A protein surface that mixes exposed nonpolar side chains with charged ones poses a chemical problem, because covering the former can also strip water from the latter. The target here, the MPN domain of the UPF0758 protein EF_2926 from Enterococcus faecalis, presented such a surface to an 85-residue helical minibinder. All structures and outcomes were computed, not measured in an assay.

Target sequence: KVTSSQQVAQRLLQEMKGLQQEHLICIYLNTKNDIIQQKTIFKGSLNQSIAHPREIFREAVKYSSARILLAHNHPSGNPTPSPQDIQFTKRMEECGEMMGIQLLDHIILGDSGYISLREENFF

Starting binder: MTKEELIEIDIKARENVVILMIEFFKEMYKLFKKEYKEAMDSGDYKLAKKIYDQYMRVTAEDLEEFLRNFPNFVKIMAKEIADLQ

In silico complex, binder last:
Amino acid sequence: KVTSSQQVAQRLLQEMKGLQQEHLICIYLNTKNDIIQQKTIFKGSLNQSIAHPREIFREAVKYSSARILLAHNHPSGNPTPSPQDIQFTKRMEECGEMMGIQLLDHIILGDSGYISLREENFF
Amino acid sequence: MTKEELIEIDIKARENVVILMIEFFKEMYKLFKKEYKEAMDSGDYKLAKKIYDQYMRVTAEDLEEFLRNFPNFVKIMAKEIADLQ
């Protein structure tokens, strides 16, 4: 059960340690915030193409997911969001709102720290 | 849970799955339209054609996937509805 972005981020910092390229992960949650599934959506540079929203929400429909949580690492070690990270997050929030599948947060992981885009009010 | 409650949950689950599938395709169409319009407005007609062809292919693939797995989607949705009660 997910109770905070910090809880998820601490686990993912260990799981994504040492990765040499960006990995975008989506965590699928039910109405009780139990994790249904975790999927790696993409490895490499993030793109603002239809492929990423489609893949994420297609899986959300398959799991009857009520909520999703996004995460990706910055191999540089610096979790500061790029403008592209912020734009992608807003796009995902809009799609989720329309589909009734809430985007809880987007977490960016660095070497030893993270940034929650929700907590920093980027969306 | 009574038999009547189980039947009601099954009907609701089937409705909700269909609604989710429809909303998914509506949202993907909105994204396609935006990308296609941007390519056309920029005069990049090769890109516009690629976007169109990709959209036609992936929508068919997604529909086939959803229909093949419909009973499983309903089962999962029914569980979620039951758990809210």
């Amino acid at each position: 059960k997910v109770t905070s972005s910090q809880q998820v981020a601490q686990r993912l910092l260990q799981e994504m340690k040492g990765l040499q390229q960006e990995h975008l992960i989506c965590i699928y949650l039910n109405t009780k915030n139990d994790i249904i599934q975790q999927k790696t959506i993409f490895k490499g540079s993030l793109n603002q193409s239809i492929a990423h929203p489609r893949e994420i929400f297609r899986e959300a429909v398959k799991y009857s997911s009520a909520r999703i949580l996004l995460a990706h690492n910055h191999p540089s070690g610096n979790p500061t969001p790029s403008p592209q990270d912020i734009q992608f997050t807003k796009r995902m929030e809009e799609c989720g709102e329309m589909m009734g599948i809430q985007l809880l947060d987007h977490i960016i992981l660095g070497d030893s720290g993270y940034i929650s885009l929700r907590e920093e009010n980027f969306f | 849970m009574t038999k009547e409650e189980l039947i009601e949950i099954d009907i609701k689950a089937r409705e909700n799955v269909v609604i989710l599938m429809i909303e998914f395709f509506k949202e993907m169409y909105k994204l396609f339209k935006k990308e296609y319009k941007e390519a056309m407005d920029s005069g990049d007609y090769k890109l516009a054609k690629k976007i169109y062809d990709q959209y036609m292919r992936v929508t068919a693939e997604d529909l086939e996937e959803f229909l093949r797995n419909f009973p499983n989607f309903v089962k999962i949705m029914a569980k979620e509805i039951a758990d809210l009660q």

Each round made one or more replacements in the reference, meaning the best binder so far, and compared the variant with it.

Round 1 combined Glu27His, Glu80Asp and Leu84Arg: a worse predicted binder. Binder Glu27 had rested against target Met98 and Met99, while positions 80 and 84 only grazed the region around target Thr31. The variant could not be placed reliably, and the loss could not be assigned to any one replacement.

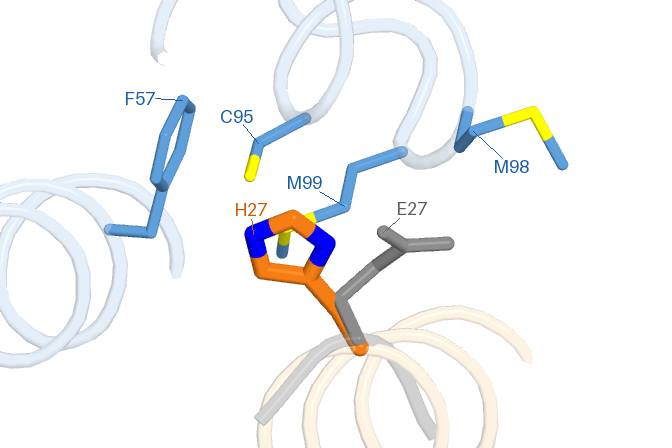
Glu27His overlaid on the reference pose, with the old side chain in gray, the new one in orange, and target Phe57, Cys95, Met98 and Met99 in blue. Throughout, dashed lines are the polar contacts of just the one model drawn; a bond that most other predictions lack is treated as absent in the text.

In round 2, the Phe32Tyr variant was predicted to bind the target worse. Binder Phe32 had made only marginal contact with target Ile50, and the variant gave no dependable pose. The added hydroxyl may have been awkward in nonpolar surroundings, but the contacts did not establish a cause.

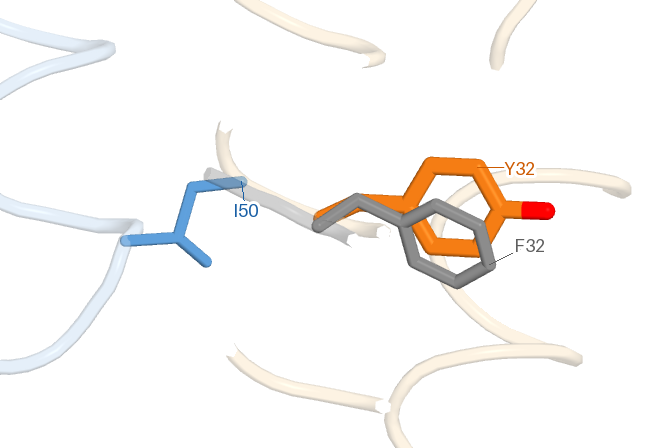
Phe32Tyr overlaid on the reference pose, beside target Ile50.

Introducing Phe24Val, Glu61Ala and Glu80Asp in round 3 lowered predicted binding. On the binder's first helix, Phe24 had lain against target Arg54, Phe57, Arg58, Val61 and Met99, whereas the two glutamates scarcely reached the target. Losing the large ring was a plausible cause, although it was not tested alone and the variant's placement was uncertain.

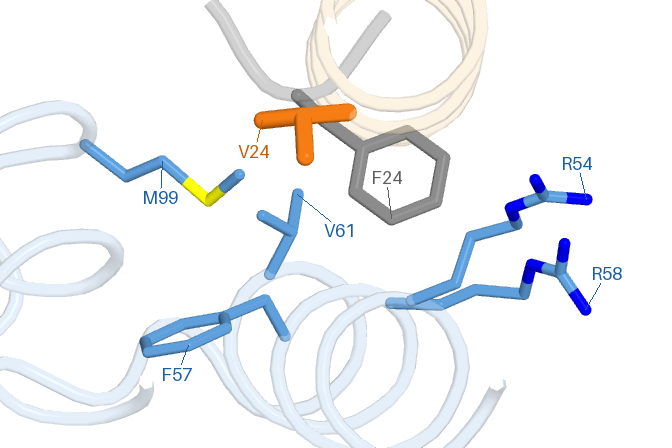
Phe24Val with target Arg54, Phe57, Arg58, Val61 and Met99.

Round 4 made Val58Asp: a far better predicted binder, which became the reference. The valine, on the second helix, had leaned against target Arg54. Aspartate kept that contact and added a salt bridge, and binder Glu61 formed another with the same arginine. The gain probably reflected fuller engagement of Arg54, to whose charged end a short aliphatic side chain offered little.

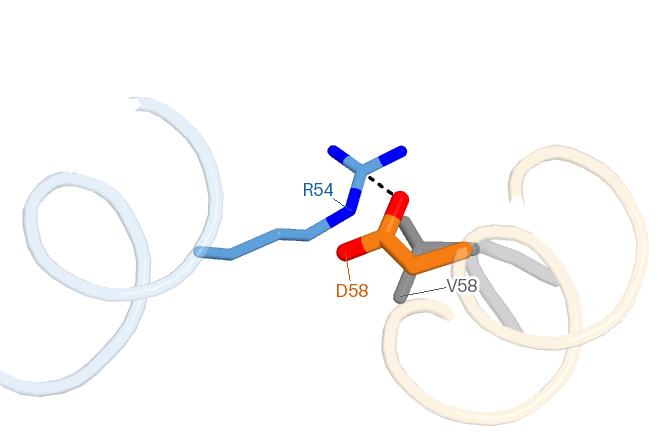
Val58Asp beside target Arg54.

In round 5, the Met28Asp variant was predicted to bind far worse. Binder Met28 had fitted against target Pro53 and Arg54, and no reliable pose emerged with aspartate. The position apparently needed methionine's length and nonpolar surface; a nearby arginine does not necessarily repay the cost of burying a carboxylate.

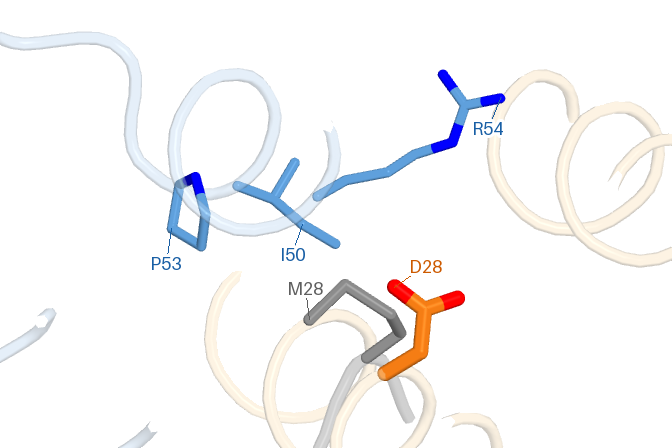
Met28Asp overlaid on the reference pose, with target Ile50, Pro53 and Arg54.

Introducing Glu27Leu in round 6 greatly raised predicted binding, and the variant became the reference. Glutamate had touched target Met98 and Met99; leucine retained both and also reached Phe57 and Cys95. A hydrocarbon side chain presumably suited this aromatic, sulfur-rich patch better than a charged one. Binder Lys30, Phe73 and Met77 also gained contacts with target Met98, Val61 and Ser64, respectively, while binder Leu31 left target Ile50.

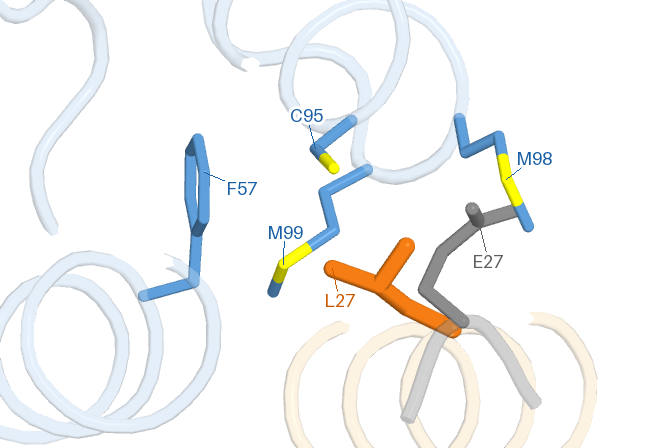
Glu27Leu with target Phe57, Cys95, Met98 and Met99.

Round 7 combined Ile76Leu, Glu80Asp and Leu84Ser: no appreciable change in predicted binding. Positions 76 and 80 had only brushed the target. Now Leu76 met target Tyr63, and Asp80 lay against target Asn30 and Thr31, hydrogen bonding to the latter. Position 84 exchanged contact with target Lys32 for a hydrogen bond to Thr31. These additions near the binder's C terminus brought no net benefit, and the reference was kept.

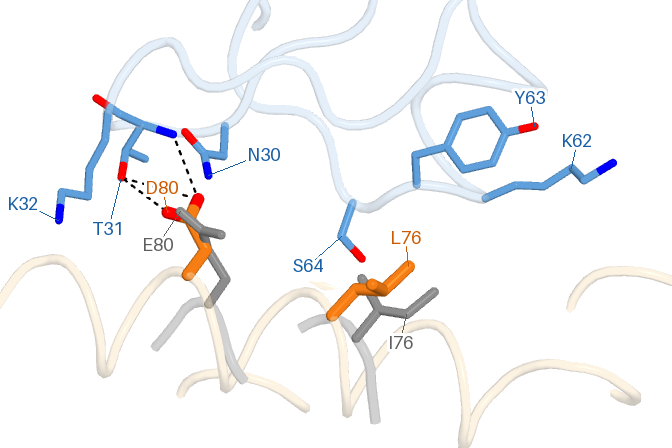
Glu80Asp and Ile76Leu with target Asn30, Thr31, Lys32, Lys62, Tyr63 and Ser64.

In round 8, the Lys30Val variant was predicted to bind about as well as the reference and was not retained. Both side chains touched target Met98, suggesting that lysine's hydrocarbon stem supplied the contact and that its charge was dispensable.

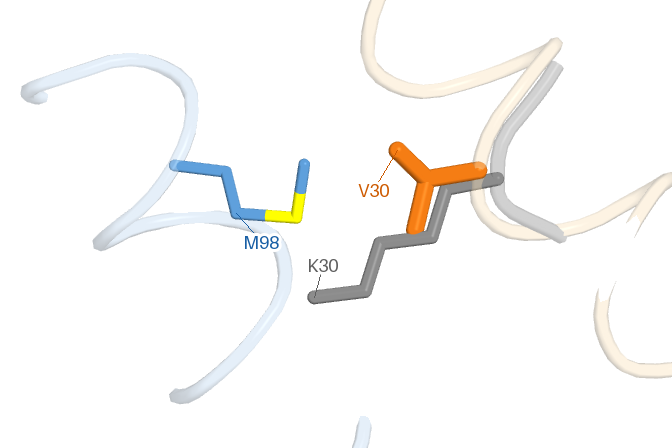
Lys30Val beside target Met98.

Introducing Phe24Tyr in round 9 left predicted binding intact, and the reference stood. Tyrosine lost the contact with target Arg54 but kept Phe57, Arg58, Val61 and Met99, so either ring seemed able to fill this site. New contacts from binder Leu20 to target Met99, and from binder Leu31 and Glu35 to target His52, gave no evident advantage.

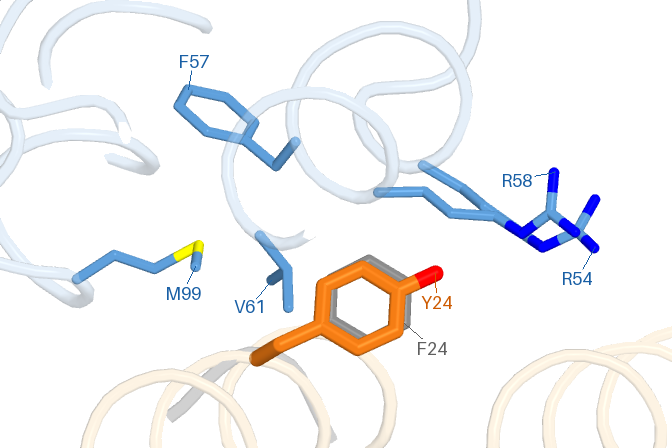
Phe24Tyr with target Arg54, Phe57, Arg58, Val61 and Met99.

Round 10 combined Phe24Ala, Glu61Arg and Phe66Tyr: a far worse predicted binder. Of the broad patch covered by binder Phe24, alanine reached only target Met99. Binder position 61 lost its salt bridge and placed a positive charge near target Arg54 and Arg58, while Tyr66 kept target Val61 but lost Arg58. Reduced packing and charge repulsion were both likely contributors, though their shares could not be separated.

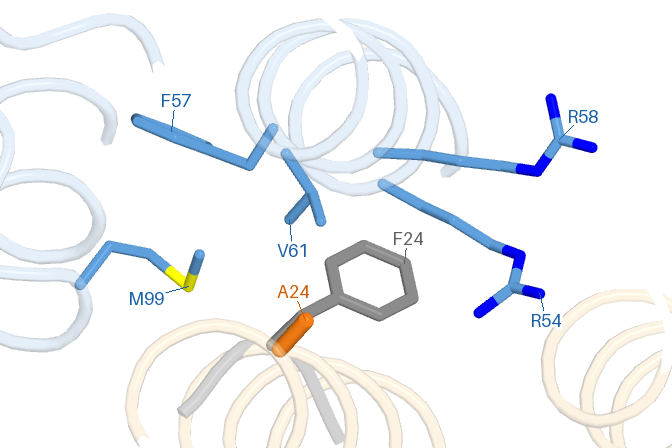
Phe24Ala with target Arg54, Phe57, Arg58, Val61 and Met99.

In round 11, the Phe73Met variant was predicted to bind about the same, leaving the reference unchanged. Methionine preserved the ring's contacts with target Val61 and Lys62, and its backbone formed a hydrogen bond to target Ser64. A flexible nonpolar chain thus appeared to serve as well as an aromatic one here.

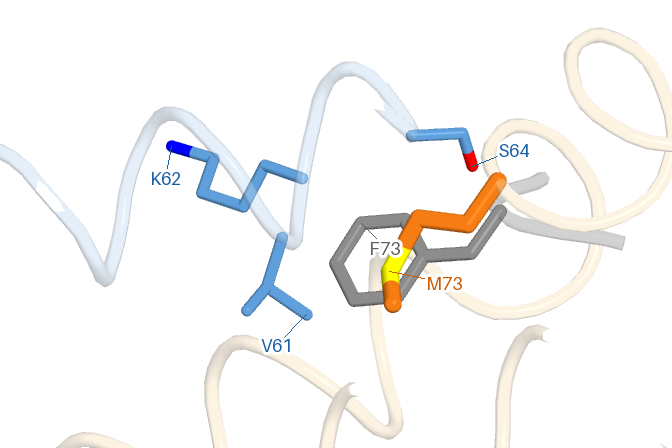
Phe73Met with target Val61, Lys62 and Ser64.

Introducing Glu23Arg, Phe24Tyr and Phe73Met in round 12 raised predicted binding, and all three passed into the new reference. Binder Arg23 kept glutamate's contact with target Met99 and added a hydrogen bond to its backbone, as a guanidinium donor can. Tyr24 and Met73 repeated their earlier contacts. Binder Leu20 gained target Met99 and Ile101, while binder Leu31 exchanged target Cys95 for His52. Since the other two replacements had each been neutral alone, Arg23 may have made the difference, but a joint effect could not be excluded.

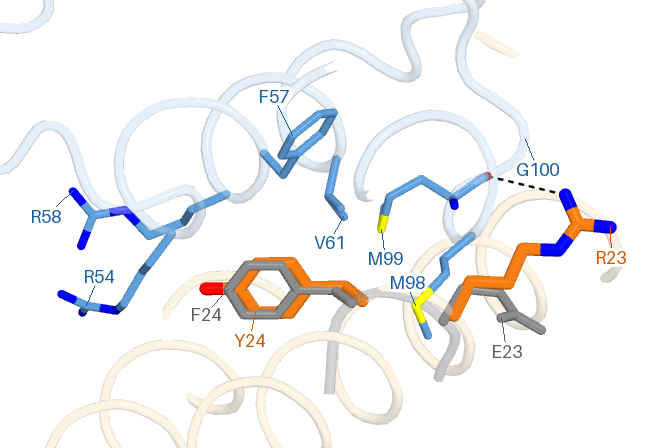
Phe24Tyr and Glu23Arg with target Arg54, Phe57, Arg58, Val61, Met98, Met99 and Gly100.

Round 13 made Met73Arg: a worse predicted binder. Arginine still touched target Val61 and Lys62, and a hydrogen bond to the Val61 backbone took the place of the one to Ser64. However, binder Glu65 lost its salt bridge to target Lys62, and binder Phe66 lost contact with that lysine too. A positive charge beside Lys62 may have disturbed these interactions, outweighing a new salt bridge between binder Lys30 and target Glu94.

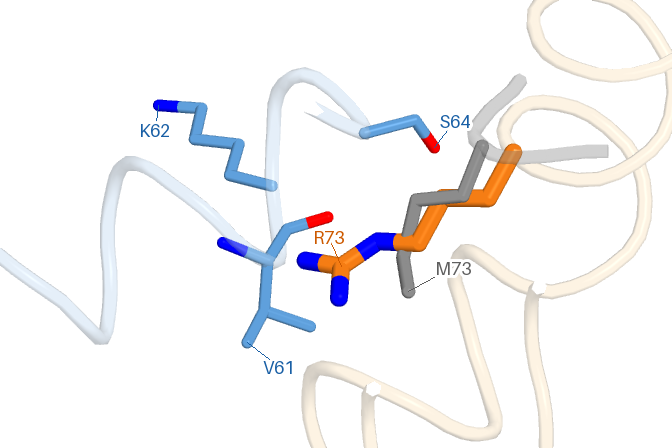
Met73Arg with target Val61, Lys62 and Ser64.

In round 14, the Ile76His variant was predicted to bind much like the reference and was set aside. Isoleucine had rested on target Tyr63 and Ser64, which histidine only skimmed, and binder Glu80 lost its hydrogen bond to target Asn30. Close packing at position 76 therefore seemed to contribute little.

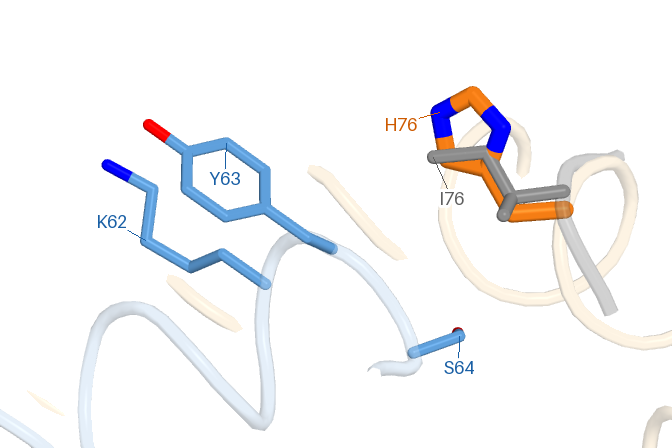
Ile76His with target Lys62, Tyr63 and Ser64.

Introducing Glu35Asp in round 15 left predicted binding essentially unchanged, and the reference remained. Binder Glu35 had formed a hydrogen bond to target His52 and a salt bridge with Arg91, whereas the shorter aspartate made no lasting contact. These polar interactions may have been worth little more than the interactions with water that they displaced.

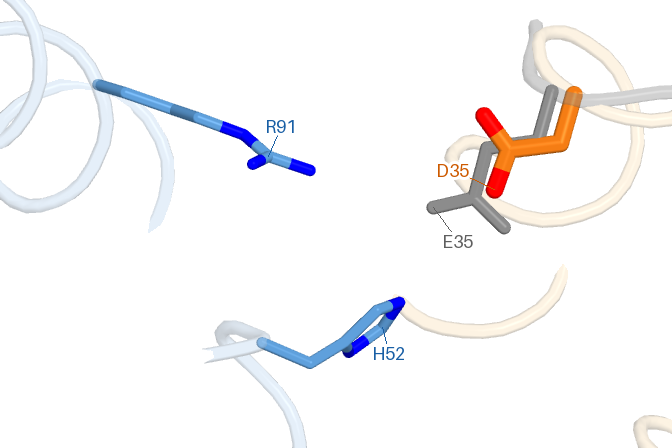
Glu35Asp with target His52 and Arg91.

Round 16 combined Lys50Glu, Asp58Trp and Asn69Gly: no clear change in predicted binding, and none was kept. Binder position 50 had no stable contact before or after, and position 69 lost only a glancing one with target Lys62. Trp58 gave up the salt bridge but lay against target His52 and Arg54. Its broad ring may have compensated, since aromatic faces can associate favorably with arginine.

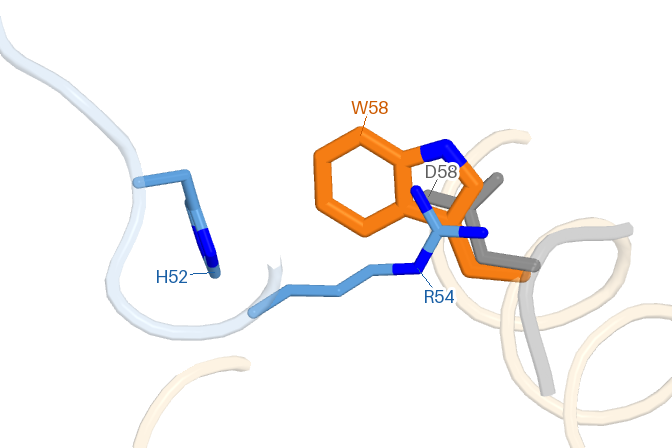
Asp58Trp with target His52 and Arg54.

In round 17, the variant carrying Asp58Asn, Ile76Leu and Glu80Asp was predicted to bind about the same and was not adopted. Binder Asn58 held target Arg54 through a hydrogen bond instead of a salt bridge, and Leu76 kept target Tyr63 but not Ser64. Binder Asp80 gained a salt bridge with target Lys32 as binder Asp83 lost one, so the changes may largely have traded one interaction for another.

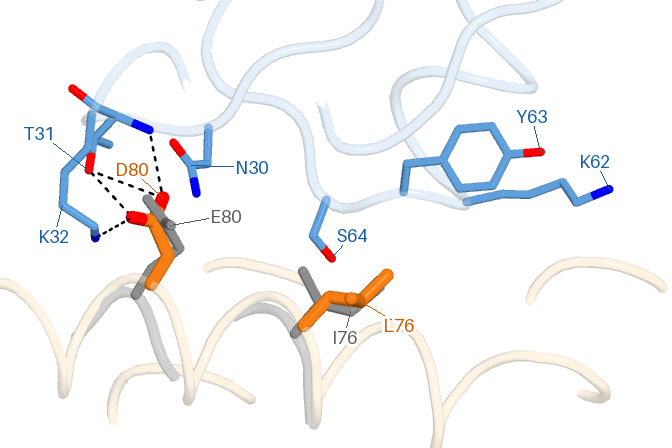
Glu80Asp and Ile76Leu with target Asn30, Thr31, Lys32, Lys62, Tyr63 and Ser64.

Introducing Asp58Trp alone in round 18 left predicted binding intact without displacing the reference. Contact with target His52 and Arg54 again replaced the salt bridge. In this background a negative charge at binder position 58 was evidently optional, perhaps because binder Glu61 and Asp62 still paired with the arginine.

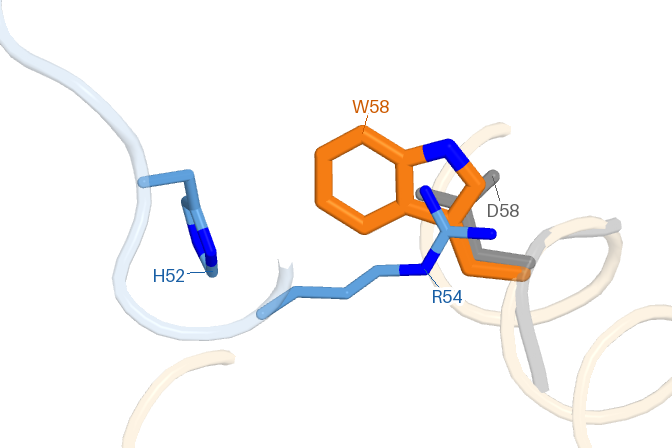
Asp58Trp beside target His52 and Arg54.

The best design overall was that of round 12, which carried Glu23Arg, Phe24Tyr, Glu27Leu, Val58Asp and Phe73Met. It was predicted to bind far better than the starting binder, and its interface was modelled with confidence.

Final binder: MTKEELIEIDIKARENVVILMIRYFKLMYKLFKKEYKEAMDSGDYKLAKKIYDQYMRDTAEDLEEFLRNFPNMVKIMAKEIADLQ

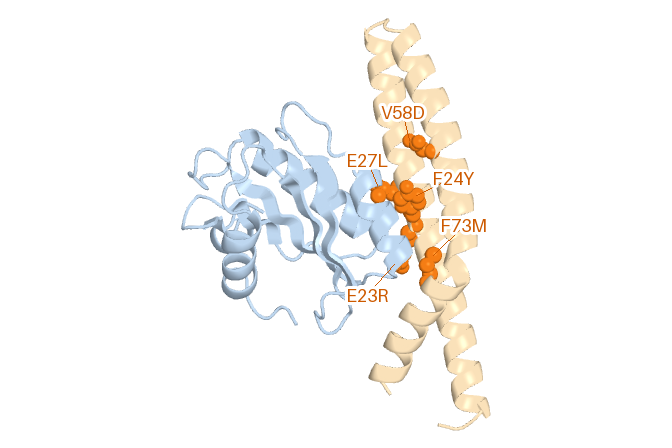
The final complex, with the target in pale blue, the binder in pale orange and the side chains that differ from the start as orange spheres.

Taken together, the predictions favored a largely nonpolar face on the binder's first helix, formed by positions 20, 24, 27, 28 and 31, over target Pro53, Phe57, Val61, Cys95, Met98 and Met99. Leucine was strongly preferred to glutamate at 27, as was methionine to aspartate at 28. Position 24 accepted phenylalanine or tyrosine, and Arg23, bonded to the target backbone beside this patch, belonged to a favorable combination.

On the second helix, the favored designs set acidic residues at 61, 62 and 65 opposite target Arg54, Arg58 and Lys62. Binder position 58 appeared to need a good partner for target Arg54: aspartate far surpassed valine, and tryptophan or, in combination, asparagine later served about as well. Position 73 suited phenylalanine or methionine, while 30, 35 and 76 tolerated the replacements tried. The predictions argued against acidic side chains at 27 and 28, tyrosine at 32 and arginine at 73 and, on the evidence of combined replacements only, against a small residue at 24 or a positive charge at 61.